The target was GL22392 from the obscura group, possibly a single domain of it: MDNFQVPKVVNRHVLQAIYYFSEQNLLDYVPLSTIKLEVMFSMRNVNPVHDLEAVIESSVKNLTLIGVLKEAISASYEKEYALQLKPAISS

The starting binder was a nanobody, numbered sequentially along its chain: QVQLVESGGGLVQAGGSLRLSCAASRSEFIIVAAGWYRQAPGKQRELVADISPSGRTNYADSVKGRFTIARDNAKNTAYLQMNSLKPEDTAVYYCNALLVFYGARYLWGQGTQVTVSS

Modelled complex:
Amino acid sequence: MDNFQVPKVVNRHVLQAIYYFSEQNLLDYVPLSTIKLEVMFSMRNVNPVHDLEAVIESSVKNLTLIGVLKEAISASYEKEYALQLKPAISS
Amino acid sequence: QVQLVESGGGLVQAGGSLRLSCAASRSEFIIVAAGWYRQAPGKQRELVADISPSGRTNYADSVKGRFTIARDNAKNTAYLQMNSLKPEDTAVYYCNALLVFYGARYLWGQGTQVTVSS
């Protein structure tokens, strides 16, 4: 596992949350608090992840470091994340 | 201290409609996501429909096209509109909602009976 502290399933749900929220709300950046709520919802019936909120924080940091996400700070000083590149249509 | 309250269940003839409601007992707790589950006697509880904080909806195959889940933020209430009801829809329906007030938590409602007669 490339990141011992962040399961692949959490990364997938984080990316899905950012994609769906930004598309439905026409916003590029999604607040971290909103990402947490969406992932808590989507993972509610998955095997429990210890300290899921902290794992989500690590996920967004790691995905930003590798260039999948970009980070900004909102007017309320909350961290926000956007996809660096939107998924292309693939076969 | 806070409870989810379901309403709108009852007895209805096949082909009829019902609307279930799910609200928090205290207005400080904001519903940001919800799901409706149902359980018939001797059966396992199953997801019927849910709505995410971003507004994404999901439905069980058995109810697609007949049921609609919605969230009314002004009333702080989640709804399940059930149309074209069938006897197979007979069950106790439970609301499970994600509530926010200085943190996020899931709560379950006590359940409301829906009975569809042929």

Nothing was measured in the laboratory: all structures and all effects on binding were predicted by computation.

## Round 1: A33G

With A33G, in CDR1, the binder was predicted to bind the target more avidly. Alanine had rested against F41, an aromatic residue on a target helix, whereas glycine only grazed it. Since less contact gave a better result, the methyl group may have crowded the ring. The variant became the parent sequence.

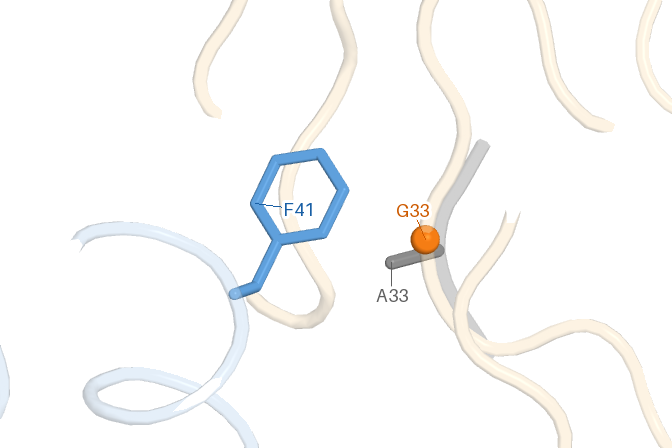
A33G beside target F41, with the old side chain in gray, the new one in orange and the target's residues in blue. These views use one predicted model apiece and draw its polar contacts as dashes; the description keeps to bonds found in a majority of the models.

## Round 2: Y106F

Predicted binding with Y106F, in CDR3, improved greatly. Tyrosine had formed hydrogen bonds to the backbone of target M40 and F41 and lain against R44. Phenylalanine gave up those bonds but packed against all three residues. This largely nonpolar patch apparently suited a bare ring better than a hydroxyl, which is costly to strip of water. The substitution joined A33G in the parent sequence.

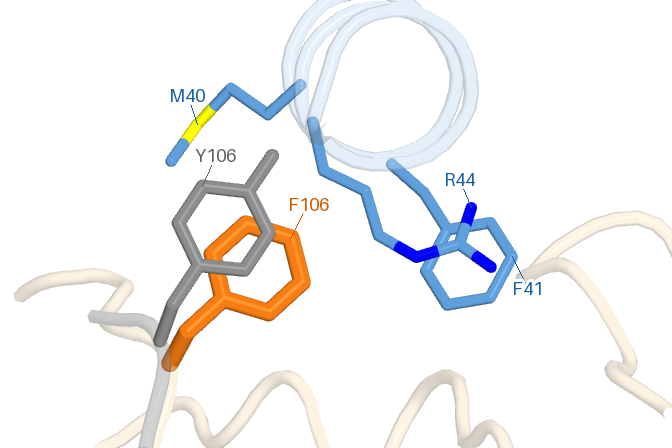
Y106F with target M40, F41 and R44.

## Round 3: R56A

Of the parent sequence and its R56A variant, the better predicted binder was the parent. The long arginine side chain in CDR2 had lain against target Y20, while alanine made no lasting contact with the target. The position probably needed enough reach to cover that ring, and arginine was retained.

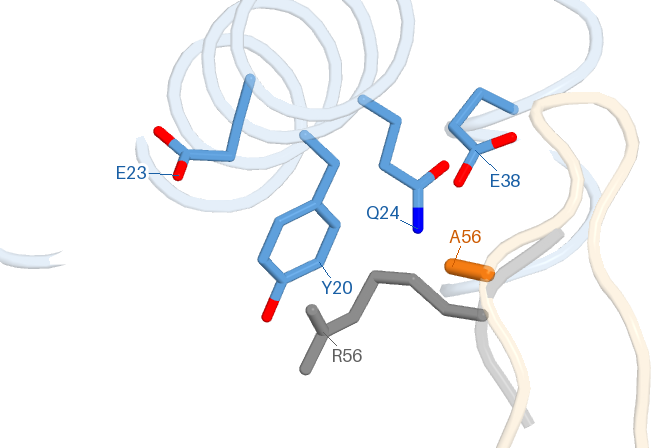
R56A with target Y20, E23, Q24 and E38.

## Round 4: F106Q

F106Q lowered the computed affinity. Glutamine stayed against target R44 and formed a hydrogen bond to its backbone, and binder N96 gained another to the same residue, but the packing on M40 and F41 disappeared. As with tyrosine, polar bonds seemed a poor exchange for the nonpolar contacts of phenylalanine, which stayed.

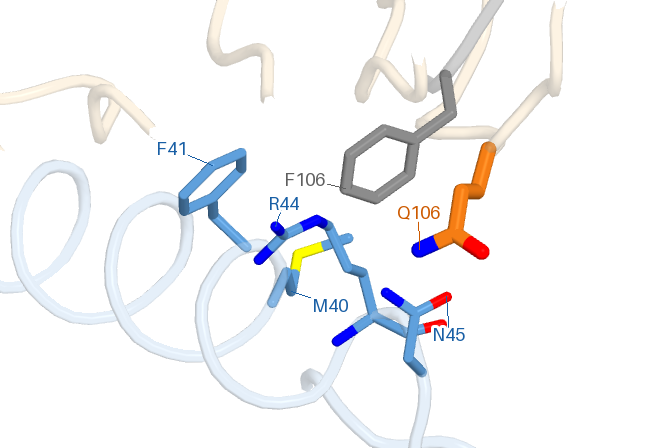
F106Q with target M40, F41, R44 and N45.

## Round 5: L98I

Relative to the parent sequence, L98I in CDR3 was likely to be highly detrimental to binding. Leucine had touched both L37 and F41 of the target, but isoleucine kept only F41, and binder A104 and F106 both lost their hold on target M40. The isomers differ in where they branch, so branching next to the backbone may have disturbed the fit of the surrounding loop. Leucine was kept.

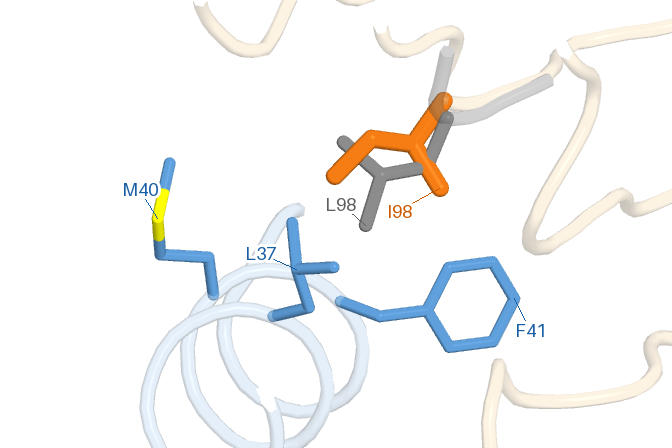
L98I with target L37, M40 and F41.

## Round 6: G33P

For predicted binding, G33P was severely detrimental. Glycine had sat lightly against target F41; with proline, the complex could not be modelled reliably, leaving no contacts to compare. Proline adds bulk, restricts the backbone and removes an amide hydrogen, any of which might have mattered where even alanine had fared worse than glycine. The substitution was dropped.

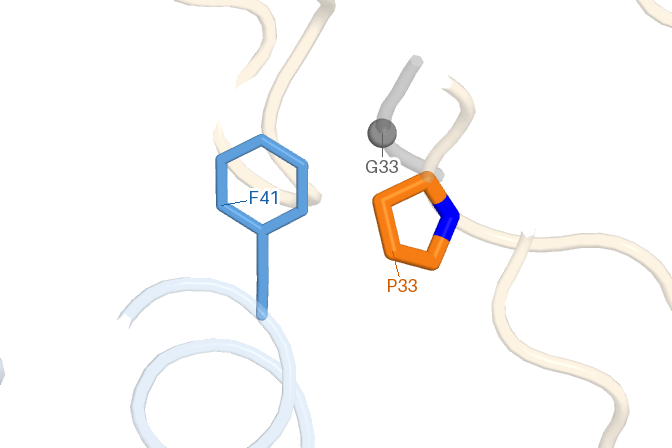
G33P beside target F41.

## Round 7: L98A

With L98A, the binder was expected to bind less avidly. Alanine no longer reached target L37 and only brushed F41, while binder A104 lost contact with target M40. A new hydrogen bond from binder N96 to target R44 did not make up the difference, and leucine stayed. The penalty was smaller than with isoleucine, suggesting that an ill-fitting shape could cost more than a short side chain.

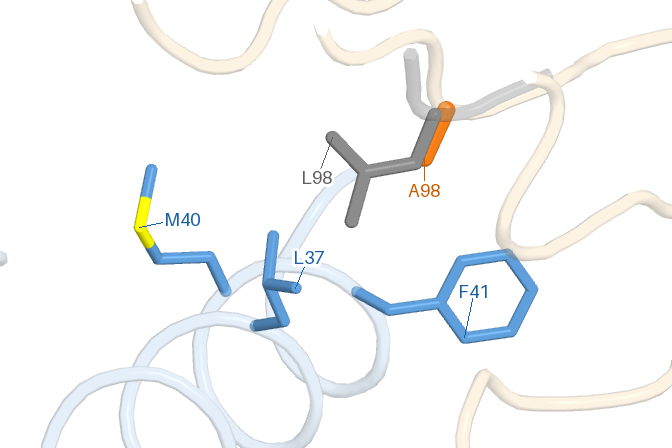
L98A with target L37, M40 and F41.

## Round 8: N96R

Modelled binding with N96R, at the base of CDR3, worsened. Asparagine had made only glancing contact with R44, in a target loop. Arginine packed against R44 and formed a hydrogen bond to neighbouring N45, but it also brought two positive charges close together. Repulsion plausibly outweighed the added contacts, and the parent sequence stood.

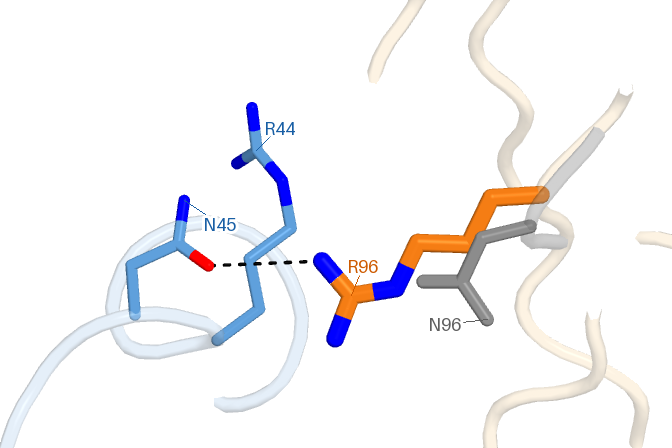
N96R with target R44 and N45.

## Round 9: R56K

Between the parent sequence and the R56K variant, neither was clearly the better predicted binder. Lysine lay against target Y20 as arginine had. Together with the loss on shortening to alanine, this suggested that a long side chain mattered more than arginine's particular charged tip. With no gain, arginine remained.

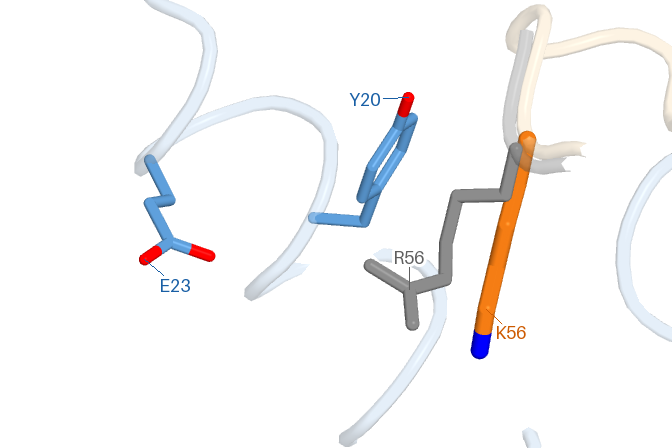
R56K with target Y20 and E23.

## Round 10: G33R

G33R sharply lowered the predicted affinity and was discarded. In place of glycine's faint contact with target F41, there was no dependable binding arrangement at all. A long, charged side chain presumably found no room beside the ring, and it would also have brought positive charge into the vicinity of target R44.

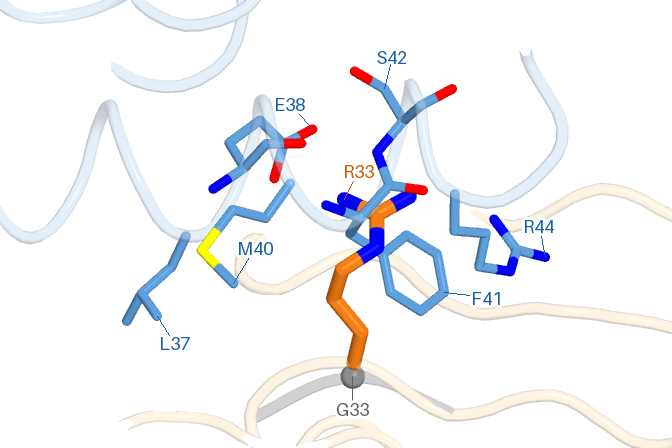
G33R laid onto the parent's pose, with target L37, E38, M40, F41, S42 and R44.

## Round 11: L98G

Compared with the parent sequence, L98G was likely to harm binding greatly. Glycine kept neither of leucine's contacts with target L37 and F41. As with alanine, binder A104 lost target M40 and binder N96 gained a hydrogen bond to target R44. Removing the whole side chain probably left a gap and loosened the backbone, which could explain the steeper loss. Leucine again stayed.

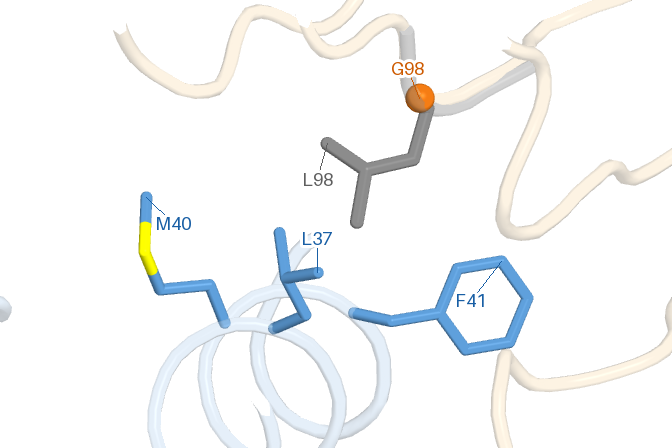
L98G with target L37, M40 and F41.

## Round 12: A104L

For binding to the target, A104L in CDR3 was predicted to be strongly detrimental. Alanine had rested on target M40. Leucine touched both M40 and L37, but binder L98 and V100 lost their own contacts with L37. The larger side chain seemed to displace well-placed neighbours from the helix, so it was not adopted.

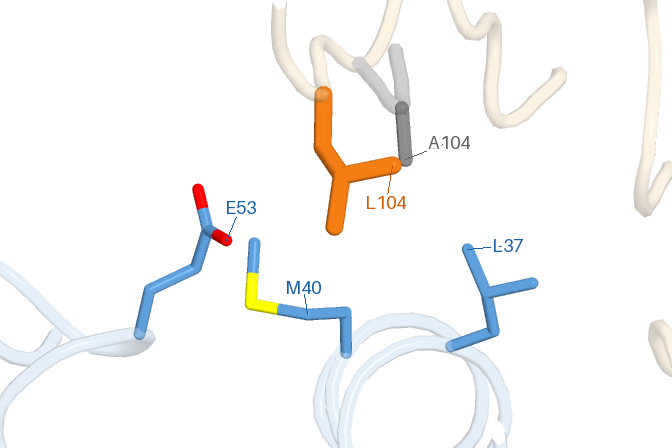
A104L with target L37, M40 and E53.

## Round 13: A34F

With A34F, in CDR1, the modelled binder held the target less avidly. Alanine and phenylalanine alike only skimmed target F41, so the contacts did not explain the loss. The ring may instead have strained the nanobody's own packing. Alanine was retained.

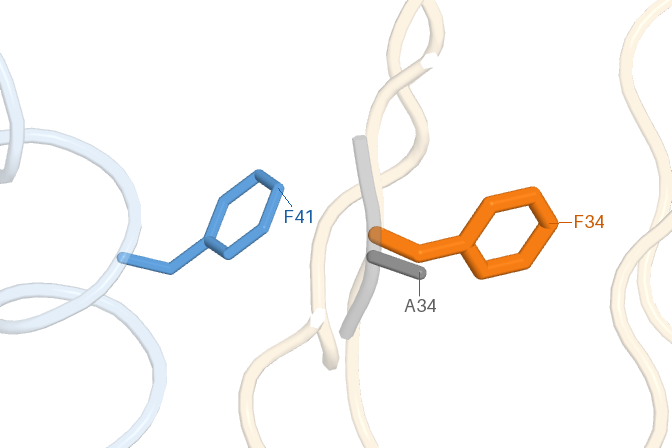
A34F beside target F41.

## Round 14: G33L

Predicted binding with G33L worsened greatly. Glycine's light touch on target F41 again gave way to a complex that could not be placed with confidence. Leucine is uncharged and lacks proline's backbone constraint, so bulk was the simplest explanation common to all three substitutions. Glycine remained, apparently because it left room for F41.

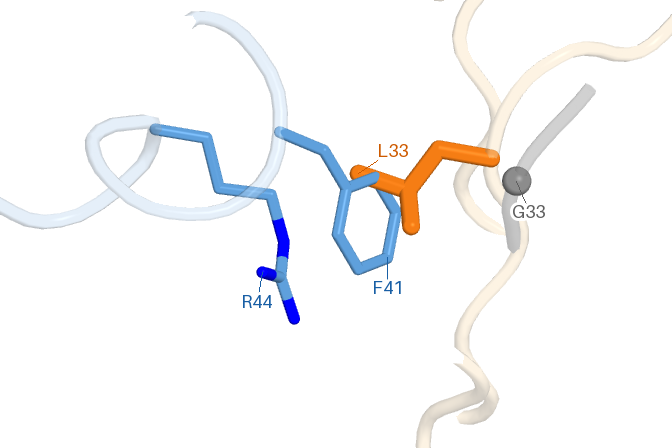
G33L laid onto the parent's pose, with target F41 and R44.

## Round 15: R56Y

Of the parent sequence and the R56Y variant, neither had a clear edge in computed binding. Tyrosine preserved the packing against target Y20 without carrying a charge. Arginine, lysine and tyrosine all reached that ring and alanine did not, which pointed to surface coverage as the position's role. The parent sequence was unchanged.

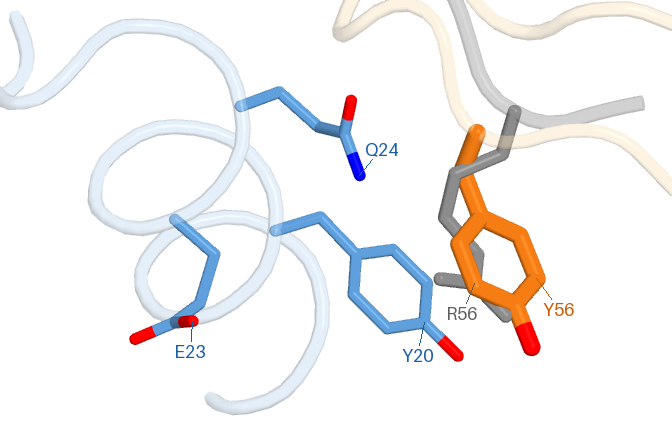
R56Y with target Y20, E23 and Q24.

## Round 16: D50R

D50R, in CDR2, cut the predicted affinity steeply. Aspartate had packed against target F41 and R44 and formed a salt bridge with R44; the arginine variant yielded no trustworthy model of the complex. Reversing the charge would have turned attraction into repulsion, although the extra bulk could also have contributed. Aspartate was kept.

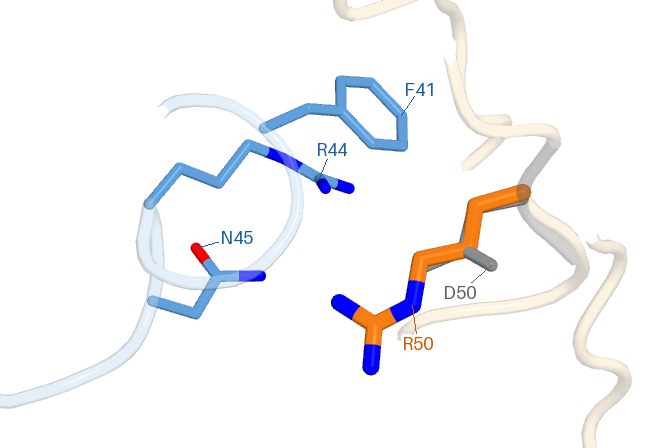
D50R with target F41, R44 and N45.

## Round 17: S52W

Relative to the parent sequence, S52W in CDR2 was likely to benefit binding. Serine had formed a hydrogen bond to target E38 and touched F41. Tryptophan gave up the bond and spread across E38, F41 and S42. Elsewhere, binder L98 gained contact with target M40, while binder D50 lost its packing on target R44 but kept the salt bridge. Broad coverage of the helix seemed worth more than the small polar contact, and this variant became the parent sequence.

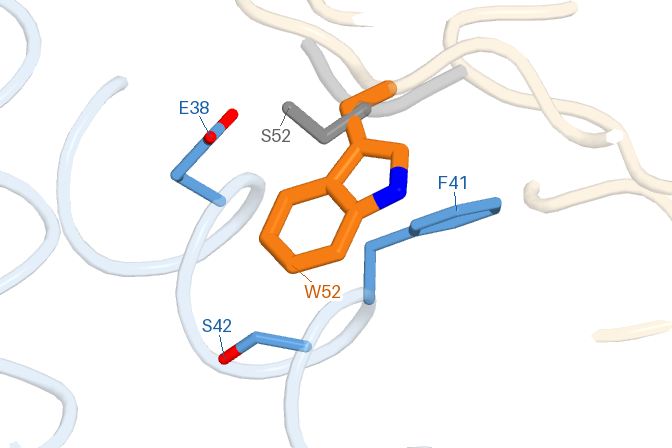
S52W with target E38, F41 and S42.

## Round 18: A104S

For predicted binding, A104S was about neutral. Alanine had packed against target M40, whereas serine just brushed M40 and L37. Set beside the heavy loss with leucine, this implied that staying small mattered more here than the contact itself. Alanine remained in place.

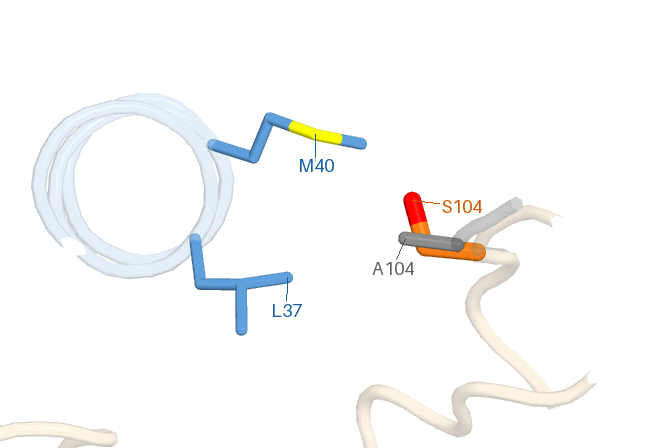
A104S with target L37 and M40.

## Round 19: W52K

With W52K, the binder was expected to bind less avidly. Lysine still lay against target E38 and F41 and formed a hydrogen bond to S42, and binder D50 regained its packing on target R44. However, binder S54 lost target Y20, and binder L98 and A104 both lost target M40. A slender, flexible chain apparently supported the wider interface less well than the broad ring, so tryptophan stayed.

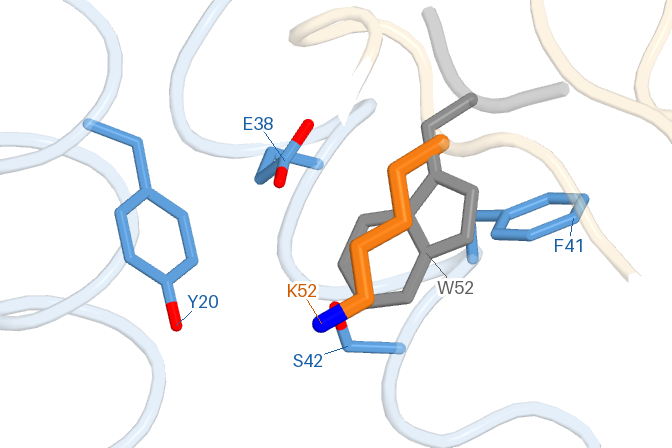
W52K with target Y20, E38, F41 and S42.

## The resulting design

The best design carried A33G, Y106F and S52W. It was predicted to bind far better than the starting nanobody, and its interface was modelled with confidence.

Its sequence was: QVQLVESGGGLVQAGGSLRLSCAASRSEFIIVGAGWYRQAPGKQRELVADIWPSGRTNYADSVKGRFTIARDNAKNTAYLQMNSLKPEDTAVYYCNALLVFYGARFLWGQGTQVTVSS

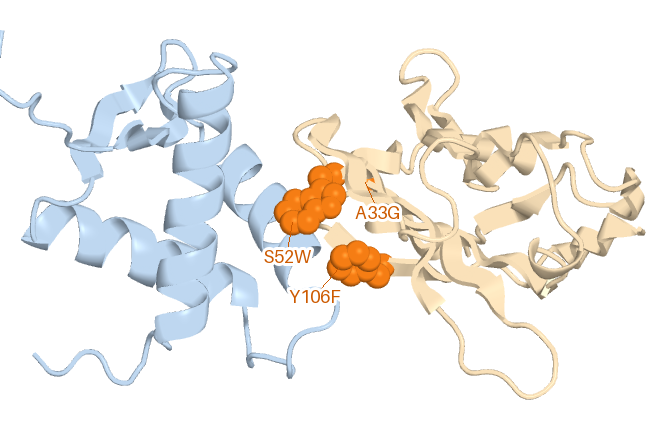
The whole final complex, with the target in pale blue, the binder in pale orange and the side chains that differ from the start as orange spheres.

## What the target asked of a binder

The predictions favored close, largely nonpolar packing on the target's helical face at L37, M40 and F41. On the binder, this meant leucine at 98, phenylalanine at 106 and tryptophan at 52, which extended the coverage to target E38 and S42. Binder V32, P53 and V100 also touched target L37, though they were never varied. Small residues were as important as large ones: glycine was preferred at binder position 33, alanine or serine served at 104, and alanine did better than phenylalanine at 34.

Around this core, the predictions favored keeping binder D50 paired with target R44, and a side chain at binder position 56 long enough to reach target Y20, whether arginine, lysine or tyrosine. Binder Y37 and S54, also never varied, supplied hydrogen bonds, the former to target R44 and N45 and the latter to target E38.

The predictions disfavored bulk at binder positions 33 and 104, shortening or rebranching the leucine at 98, and arginine at 50 or 96, near target R44. At 52 and 106, the side chains that offered hydrogen bonds were predicted to do less well than the rings that packed broadly against the target.